At the centre of this site sits an arginine on an exposed loop, a positive charge set among acidic neighbours, so that a binder meets both signs of charge within a few residues. The loop belongs to bacterial elongation factor Ts, the protein that recycles elongation factor Tu by promoting nucleotide exchange; the chain studied here may be one domain of it. Every structure, contact and change in binding described below is computed from models, and none has been measured.

The target chain reads: MVFSYIHPGGRLGVLIELNCETDFVAKTDGFNELANNIAMQIAATNPLSISRDDIDENLLNREKEIFHQQAVSSGKPENVINKIVEGRIEKFYSEICLFDQEYIRDPDRKISDLFNETIATLGENIVIKRFVRYAIGEESSSD

The starting binder, a minibinder of 94 residues, reads: SEEEREEELLLRLLRILRREAALEGEVTDEGEEELFEVVEEIKAFYESLDNIPPTGADVLAERMRNGERISKRYIRSAEKFARQVLRNVLGIDV

A model of the two together, with the target as the first chain:
Amino acid sequence: MVFSYIHPGGRLGVLIELNCETDFVAKTDGFNELANNIAMQIAATNPLSISRDDIDENLLNREKEIFHQQAVSSGKPENVINKIVEGRIEKFYSEICLFDQEYIRDPDRKISDLFNETIATLGENIVIKRFVRYAIGEESSSD
Amino acid sequence: SEEEREEELLLRLLRILRREAALEGEVTDEGEEELFEVVEEIKAFYESLDNIPPTGADVLAERMRNGERISKRYIRSAEKFARQVLRNVLGIDV
Repeated sequence: MVFSYIHPGGRLGVLIELNCETDFVAKTDGFNELANNIAMQIAATNPLSISRDDIDENLLNREKEIFHQQAVSSGKPENVINKIVEGRIEKFYSEICLFDQEYIRDPDRKISDLFNETIATLGENIVIKRFVRYAIGEESSSD
Repeated sequence: SEEEREEELLLRLLRILRREAALEGEVTDEGEEELFEVVEEIKAFYESLDNIPPTGADVLAERMRNGERISKRYIRSAEKFARQVLRNVLGIDV
């Protein structure tokens, strides 16, 4: 199923492909509510990927090296450096991977929690297959 | 206009959240009162448009009505998300 969110004013839009096993589940309020919430999350947080496994390995390795170099320049012991790098990597995932993000409408929950709860309630596997996000290029010219 | 009202409400929300996030200790009584007022206004604004707030103001309002205390962790996360909505959805650099 394809779902869309267009913010009023037409400056931002998101399309997602959210799949379940049957047409019965696809017509439920629970499935459609999940779809709308995910589209709004993507619109607001601009994730790079759905899951950690989808991240470009070269990108991940470059970010890890940057974090490591920054931590080394602090002059701290190796064990402290390793903890700093681990923490920065987790923060990186939590920002750019949809499933690792806090749910914007209720930050006590993660997006992955929202999926697992909906799957348990509806009794079917639910998968977000892909998304696209278009925003008018106004971040630098917003005023 | 509706766009101007949306912006005004979200900027008020962000200002309250930033102030409370920067203070040490628990969320102040004044902060909670101001926060509740603005989230109720945001909820009402989006309801008038047959919509739900991307910021989760409706969820927060319900939790506050039920007597839940708002943690500083929640405030810091909410501040981050309000900034992201203003920047990424409304195109306002904050």

The arginine is Arg105 of the target, within the loop from Glu102 to Asp108. In the starting model, the binder's Asp58 pairs with it, while the binder's Arg63 and Arg73 reach the target's acids: Asp106 and Asp108 for the former, Glu102 and Asp108 for the latter. A second, greasier area comprises the target's Tyr5, Pro8, Leu12, Met40 and Ala44, approached by the binder's loop around Ile52 and by the end of its helix 4. Each step below modifies the parent, meaning the best design so far.

The first step is N51M, in the binder loop that precedes helix 3. Asn51 has no steady contact with the target. Following this substitution, the target is predicted to be bound better than by the parent, and Met51 is carried forward. The methionine now rests against the target's Tyr5 and Pro8. A likely reason is that a nonpolar side chain suits this greasy surface better than a polar amide does.

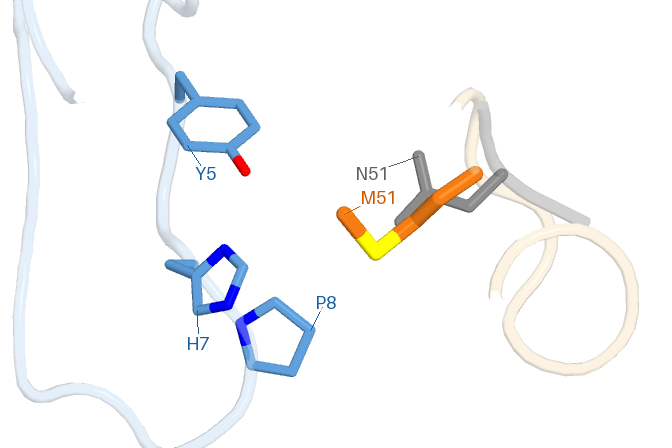
Close-up of N51M, with the old side chain in gray, the new one in orange and the target's Tyr5, His7 and Pro8 in blue. The close-ups each come from a single predicted structure, whose polar contacts are dashed; only those that persist from model to model count as bonds in the text.

The next step, F81N, falls in the middle of helix 4, where Phe81 lies against the target's Thr45, Glu102, Tyr103, Ile104 and Pro107. Incorporating N81 is predicted to boost affinity, and the design becomes the new parent. The asparagine side chain hydrogen-bonds to the backbone of Ile104 and also touches that residue. Other contacts disappear: Arg73 and Lys80 both release Glu102, and Gln84 leaves Thr45. The tally of contacts alone therefore does not explain the gain, though the polar side chain may suit the exposed backbone there.

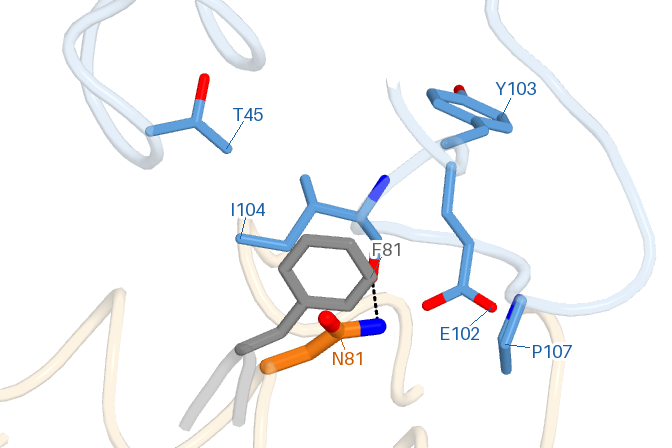
Close-up of F81N, with the target's Thr45, Glu102, Tyr103, Ile104 and Pro107.

V59Y + R63K changes two positions on helix 3. In the parent, Val59 contacts the target's Asp106, and Arg63 forms salt bridges with Asp106 and Asp108. The pair may render the binder, relative to the parent, less potent in its predicted binding, and the parent stands. Tyr59 spreads over Tyr103, Arg105 and Asp106, whereas Lys63 keeps only the salt bridge to Asp108. The lost charge pairing may contribute, but the two substitutions are not separated here.

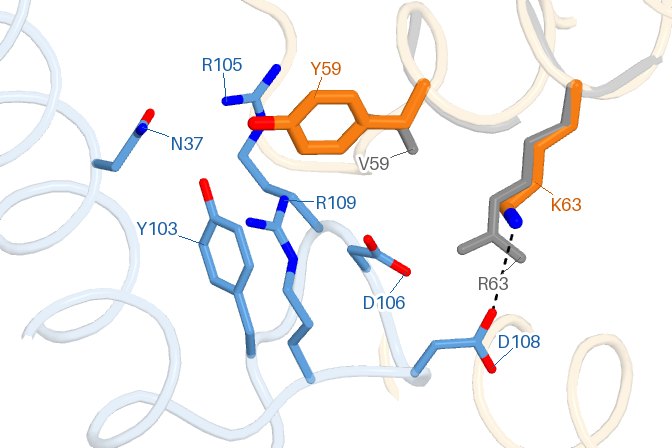
Close-up of V59Y + R63K, with the target's Asn37, Tyr103, Arg105, Asp106, Asp108 and Arg109.

V59I + V85I again involves position 59, now with a position on helix 4. Val59 touches Asp106 and Val85 touches Ile104, both on the target. Following the two substitutions, the target is expected to be bound better than by the parent, and both isoleucines are carried forward. Ile59 reaches Arg105 as well as Asp106, and Ile85 stays against Ile104, while Tyr74 loses its contact with Asp108. Slightly larger nonpolar side chains may fill the interface more fully; which of the two matters more remains open.

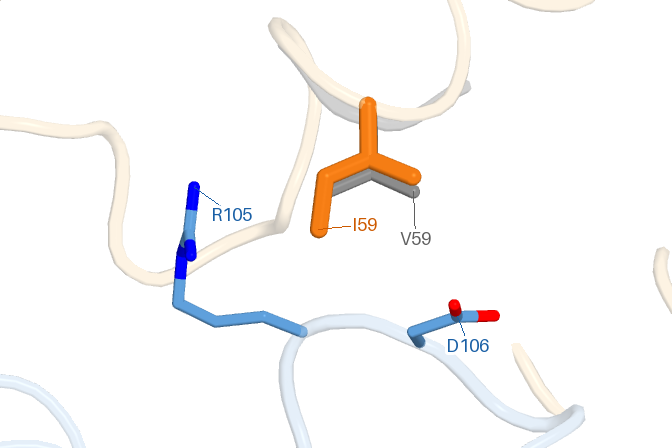
Close-up of V59I, with the target's Arg105 and Asp106.

M51R returns to the loop position where Met51 lies on the target's Tyr5 and Pro8. Incorporating the arginine is predicted to reduce affinity, and Met51 is retained. Arg51 gains a side-chain hydrogen bond to the backbone of Ile6 and keeps Pro8, but it no longer rests on Tyr5. The new hydrogen bond apparently does not repay the exchange of a nonpolar side chain for a charged one on this greasy patch.

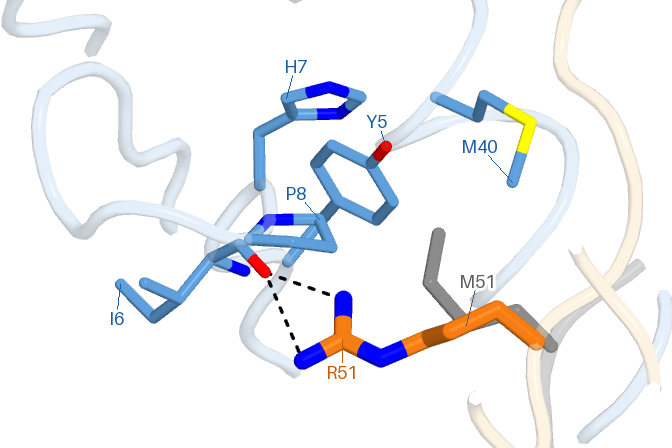
Close-up of M51R, with the target's Tyr5, Ile6, His7, Pro8 and Met40.

R15E + Q84K pairs a helix 1 position that has no steady contact with the target and a helix 4 position, Gln84, that only grazes Ala44, Thr45 and Ile104. The double substitution may render the binder about as potent as the parent, by prediction, and it is not adopted. Glu15 still meets nothing on the target, and Lys84 settles against Ile104. Since neither original side chain is firmly engaged, little appears to be at stake.

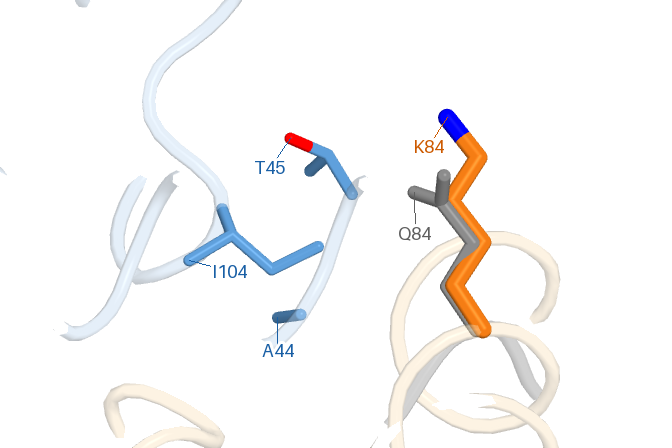
Close-up of Q84K, with the target's Ala44, Thr45 and Ile104.

Q84K then appears alone, replacing the same loosely placed glutamine. Following this substitution, the target is predicted to be bound about as well as by the parent, which stays in place. Lys84 again lies against Ile104. The contact is steadier than the glutamine's, yet brings no visible benefit, perhaps because a charged side chain gains little from a nonpolar neighbour.

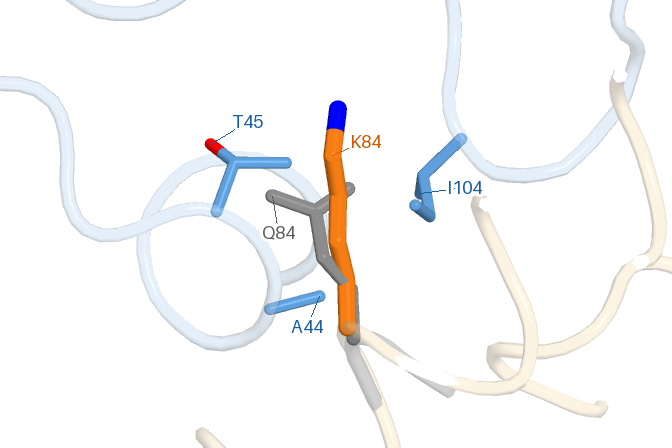
Close-up of Q84K as a single substitution, with the target's Ala44, Thr45 and Ile104.

I59Q + Q84N combines helix 3 with helix 4. Ile59 lies on the target's Arg105 and Asp106; Gln84 has only its glancing contacts. Incorporating both is predicted to reduce affinity greatly, and the parent is kept. Gln59 merely brushes Arg105 and Asp106, and Asn84 brushes Ala44 alone. Ile52 also leaves Met40, and Ile85 leaves Ile104. The loss of nonpolar contact at position 59 is a plausible contributor, although the pair leaves the shares unresolved.

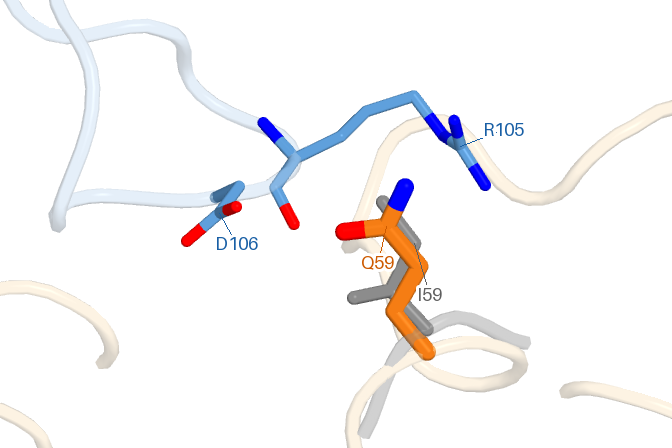
Close-up of I59Q, with the target's Arg105 and Asp106.

E33R reverses a charge on helix 2, where Glu33 has no steady contact with the target. The substitution may render the binder, relative to the parent, about equally potent in predicted binding, so the parent remains. Arg33 finds no steady contact either. A position this remote from the target offers its charge little to act upon.

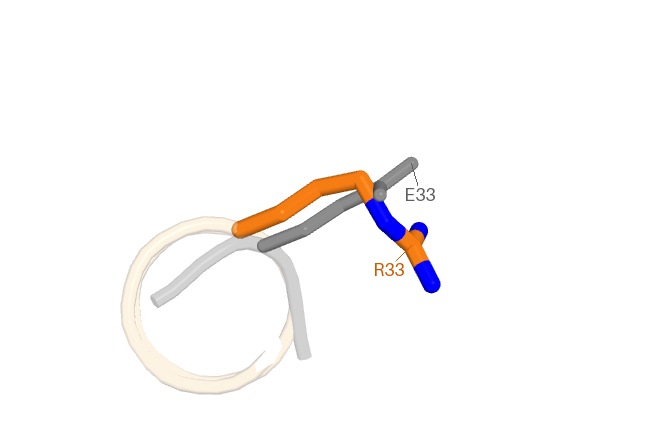
Close-up of E33R, where no target residue lies close enough to be drawn.

G56N lies in the loop just before helix 3, where Gly56 lightly meets the target's Arg105. Following this substitution, the target is predicted to be bound much worse than by the parent, and the glycine stays. Asn56 makes a fuller contact with Arg105, so the contacts do not account for the drop. One possibility is that the position has little room for any side chain, glycine having none.

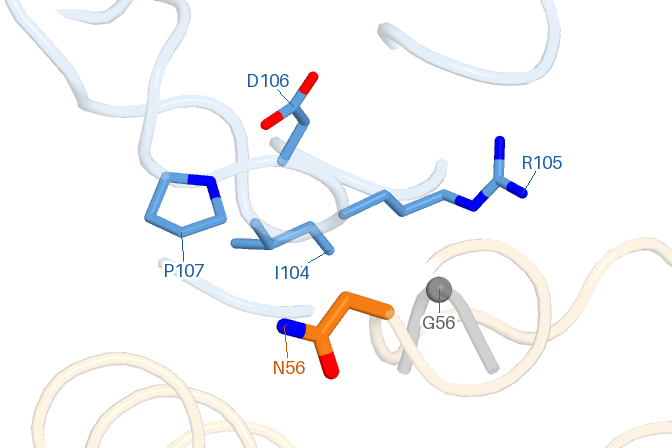
Close-up of G56N, with the target's Ile104, Arg105, Asp106 and Pro107.

E3R reverses a charge near the start of helix 1, where Glu3 just reaches the target's Gly9. Incorporating it is not expected to alter affinity appreciably, and the parent is unchanged. Arg3 comes near the target's Arg11, a pairing of like charges. That would be unfavourable at close range, but at this lightly engaged edge its cost seems small.

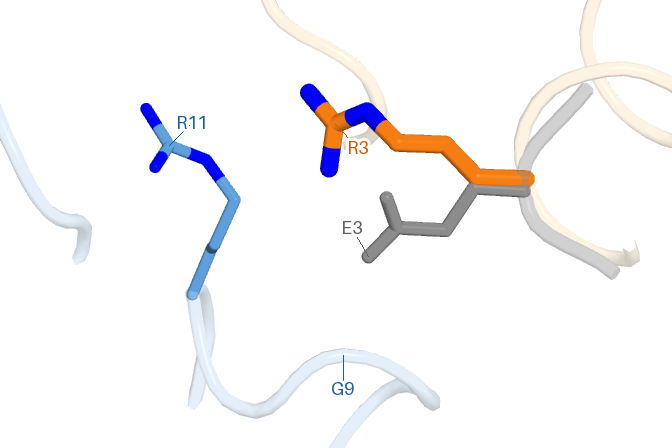
Close-up of E3R, with the target's Gly9 and Arg11.

N81P revisits helix 4, where the side chain of Asn81 hydrogen-bonds to the backbone of the target's Ile104 and touches the same residue. The substitution may render the binder far less potent than the parent, according to the prediction, and Asn81 is kept. Pro81 still touches Ile104, and Leu49 gains Pro8, but Ile59 loses Asp106 and Ile85 loses Ile104. Proline's side chain cannot supply the missing hydrogen bond, which probably accounts for part of the drop.

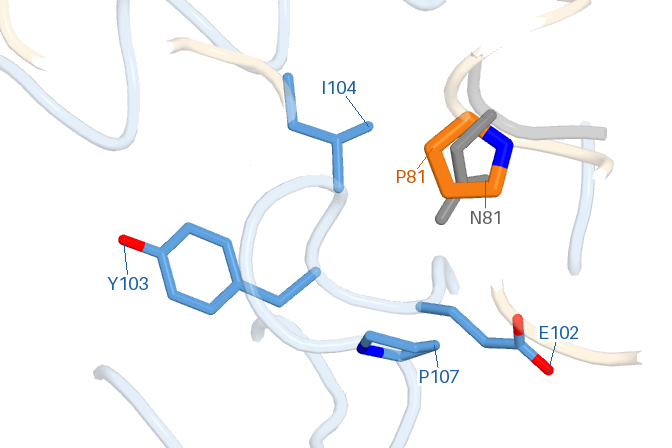
Close-up of N81P, with the target's Glu102, Tyr103, Ile104 and Pro107.

N81I tests a nonpolar side chain at the same place, against the same asparagine hydrogen bond and contact with Ile104. Following it, the target is predicted to be bound worse than by the parent, which is retained. Ile81 covers both Ile104 and Pro107, while Ile52 loses Met40 and Ile85 loses Ile104. The added nonpolar contact seems not to compensate for the absent polar group.

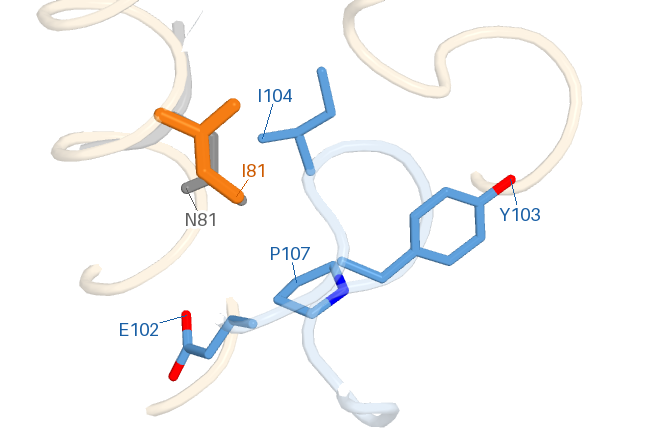
Close-up of N81I, with the target's Glu102, Tyr103, Ile104 and Pro107.

N81E puts an acid where Asn81 makes that same hydrogen bond to Ile104. Incorporating it is predicted to reduce affinity sharply, and the parent stands. Glu81 touches Ile104 and Pro107, but it sits near the target's Glu102 and no longer hydrogen-bonds to the Ile104 backbone. Repulsion between the two negative charges is the likely difficulty.

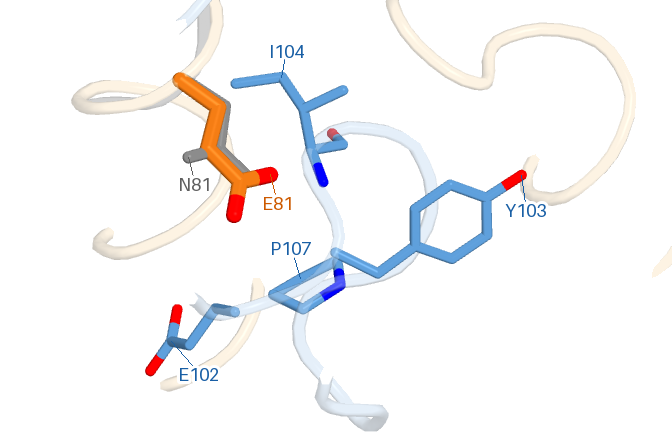
Close-up of N81E, with the target's Glu102, Tyr103, Ile104 and Pro107.

R73P + Y74V alters two neighbours on helix 4. Arg73 forms a salt bridge with the target's Asp108, and Tyr74 lies on Pro107. Together the substitutions may render the binder less potent than the parent in predicted binding, and neither is carried forward. Pro73 and Val74 hold no steady contact, and Arg63 also lets go of Asp106. Lost charge pairing with the acidic loop is a reasonable explanation, though the share of each substitution is unknown.

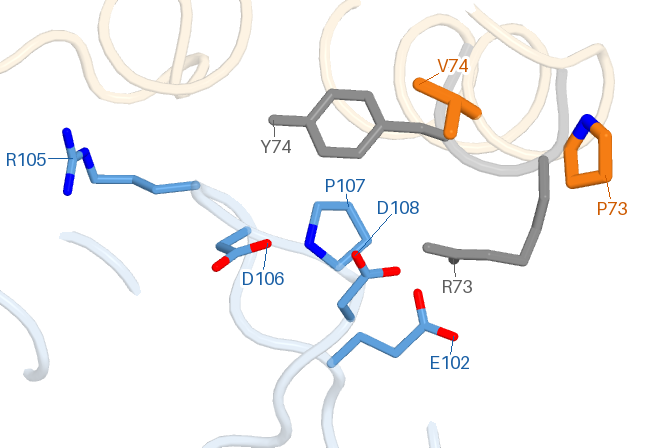
Close-up of R73P + Y74V, with the target's Glu102, Arg105, Asp106, Pro107 and Asp108.

G56A + L90I joins the loop glycine, which lightly meets Arg105, with a helix 4 leucine that just reaches the target's His7. Following the pair, the target is predicted to be bound far worse than by the parent, which remains. Ala56 sits more firmly on Arg105, Ile90 still only skims His7, and Pro54 loses Met40. Even a small added side chain at position 56 may be too large, but L90I could share the blame.

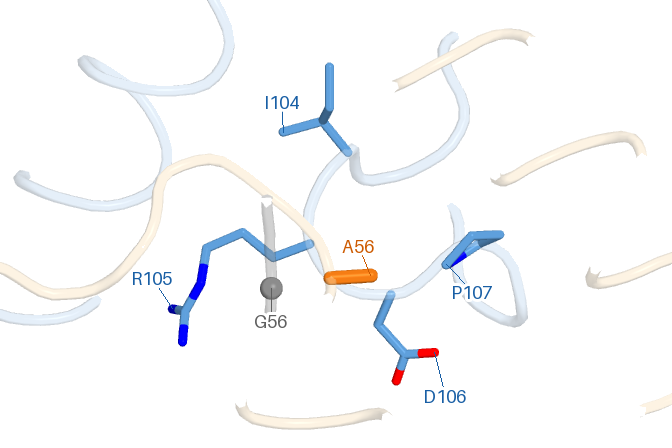
Close-up of G56A, with the target's Ile104, Arg105, Asp106 and Pro107.

E3K + N88D couples the edge of helix 1 with the end of helix 4. Glu3 grazes Gly9. Asn88 is more deeply involved: its side chain hydrogen-bonds to the backbone of the target's Ala44 and lies against that residue, while its own backbone hydrogen-bonds to Arg133. Incorporating both is predicted to reduce affinity severely, and the parent is kept. Lys3 nears Arg11, and Asp88 retains only the backbone bond to Arg133. Losing the side-chain hydrogen bond to Ala44 may matter most, but the pair does not prove it.

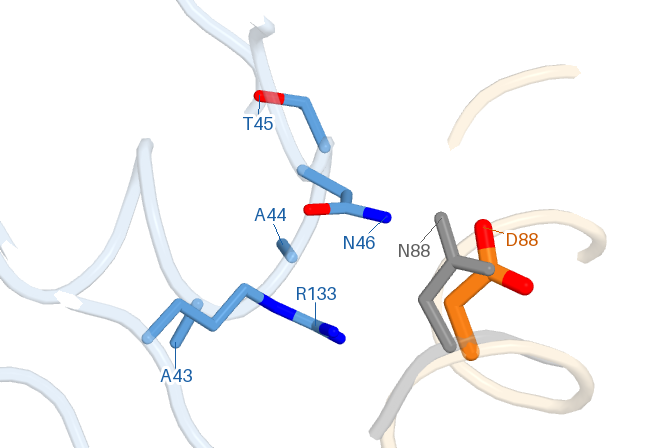
Close-up of N88D, with the target's Ala43, Ala44, Thr45, Asn46 and Arg133.

E6Y replaces a helix 1 glutamate that hydrogen-bonds to the target's His7. The substitution may render the binder much less potent than the parent, as modelled, and Glu6 is retained. Tyr6 lies against His7 without the hydrogen bond. Aromatic contact appears to be a poor replacement for the acid's polar interaction here.

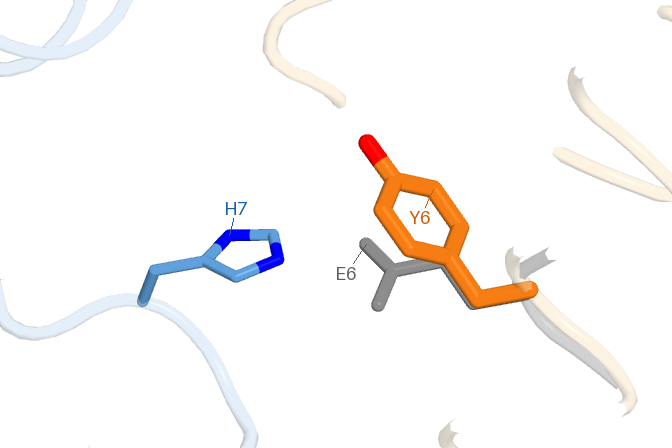
Close-up of E6Y, with the target's His7.

The best design is thus the starting binder with N51M, F81N, V59I and V85I, and its predicted binding is far better than that of the start.

The sequence of this best design reads: SEEEREEELLLRLLRILRREAALEGEVTDEGEEELFEVVEEIKAFYESLDMIPPTGADILAERMRNGERISKRYIRSAEKNARQILRNVLGIDV

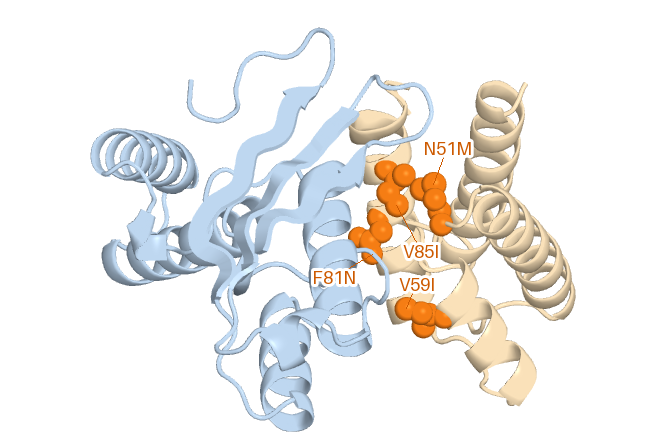
The whole final complex, with the target in pale blue, the binder in pale orange and the side chains that differ from the start shown as orange spheres.

Taken together, the predictions favor a binder that answers each part of this site in kind. Opposite the target's charged loop, Asp58 faces Arg105, while Arg63 and Arg73 face the acids; the substitutions that weaken these arginines' pairings are disfavored, though always in company with another change. Position 59 favors a compact nonpolar side chain, with isoleucine in the best design and glutamine and tyrosine in poorer ones, again within pairs. Position 81 gives the clearest lesson: asparagine, which can hydrogen-bond to the backbone of Ile104, is preferred to phenylalanine, isoleucine, proline and glutamate, each tested singly. Position 51 favors methionine against Tyr5 and Pro8 over either asparagine or arginine. Glu6 is best left to bond with His7, and Asn88 probably to bond with Ala44. Gly56 is best left bare, since asparagine there is strongly disfavored and alanine appears in a similarly poor pair. Positions 3, 33 and 84 tolerate the single changes tried and offer little to gain. What the predictions advise against is an acid near Glu102, a charge on the greasy patch, and the assumption that more contact always means tighter binding.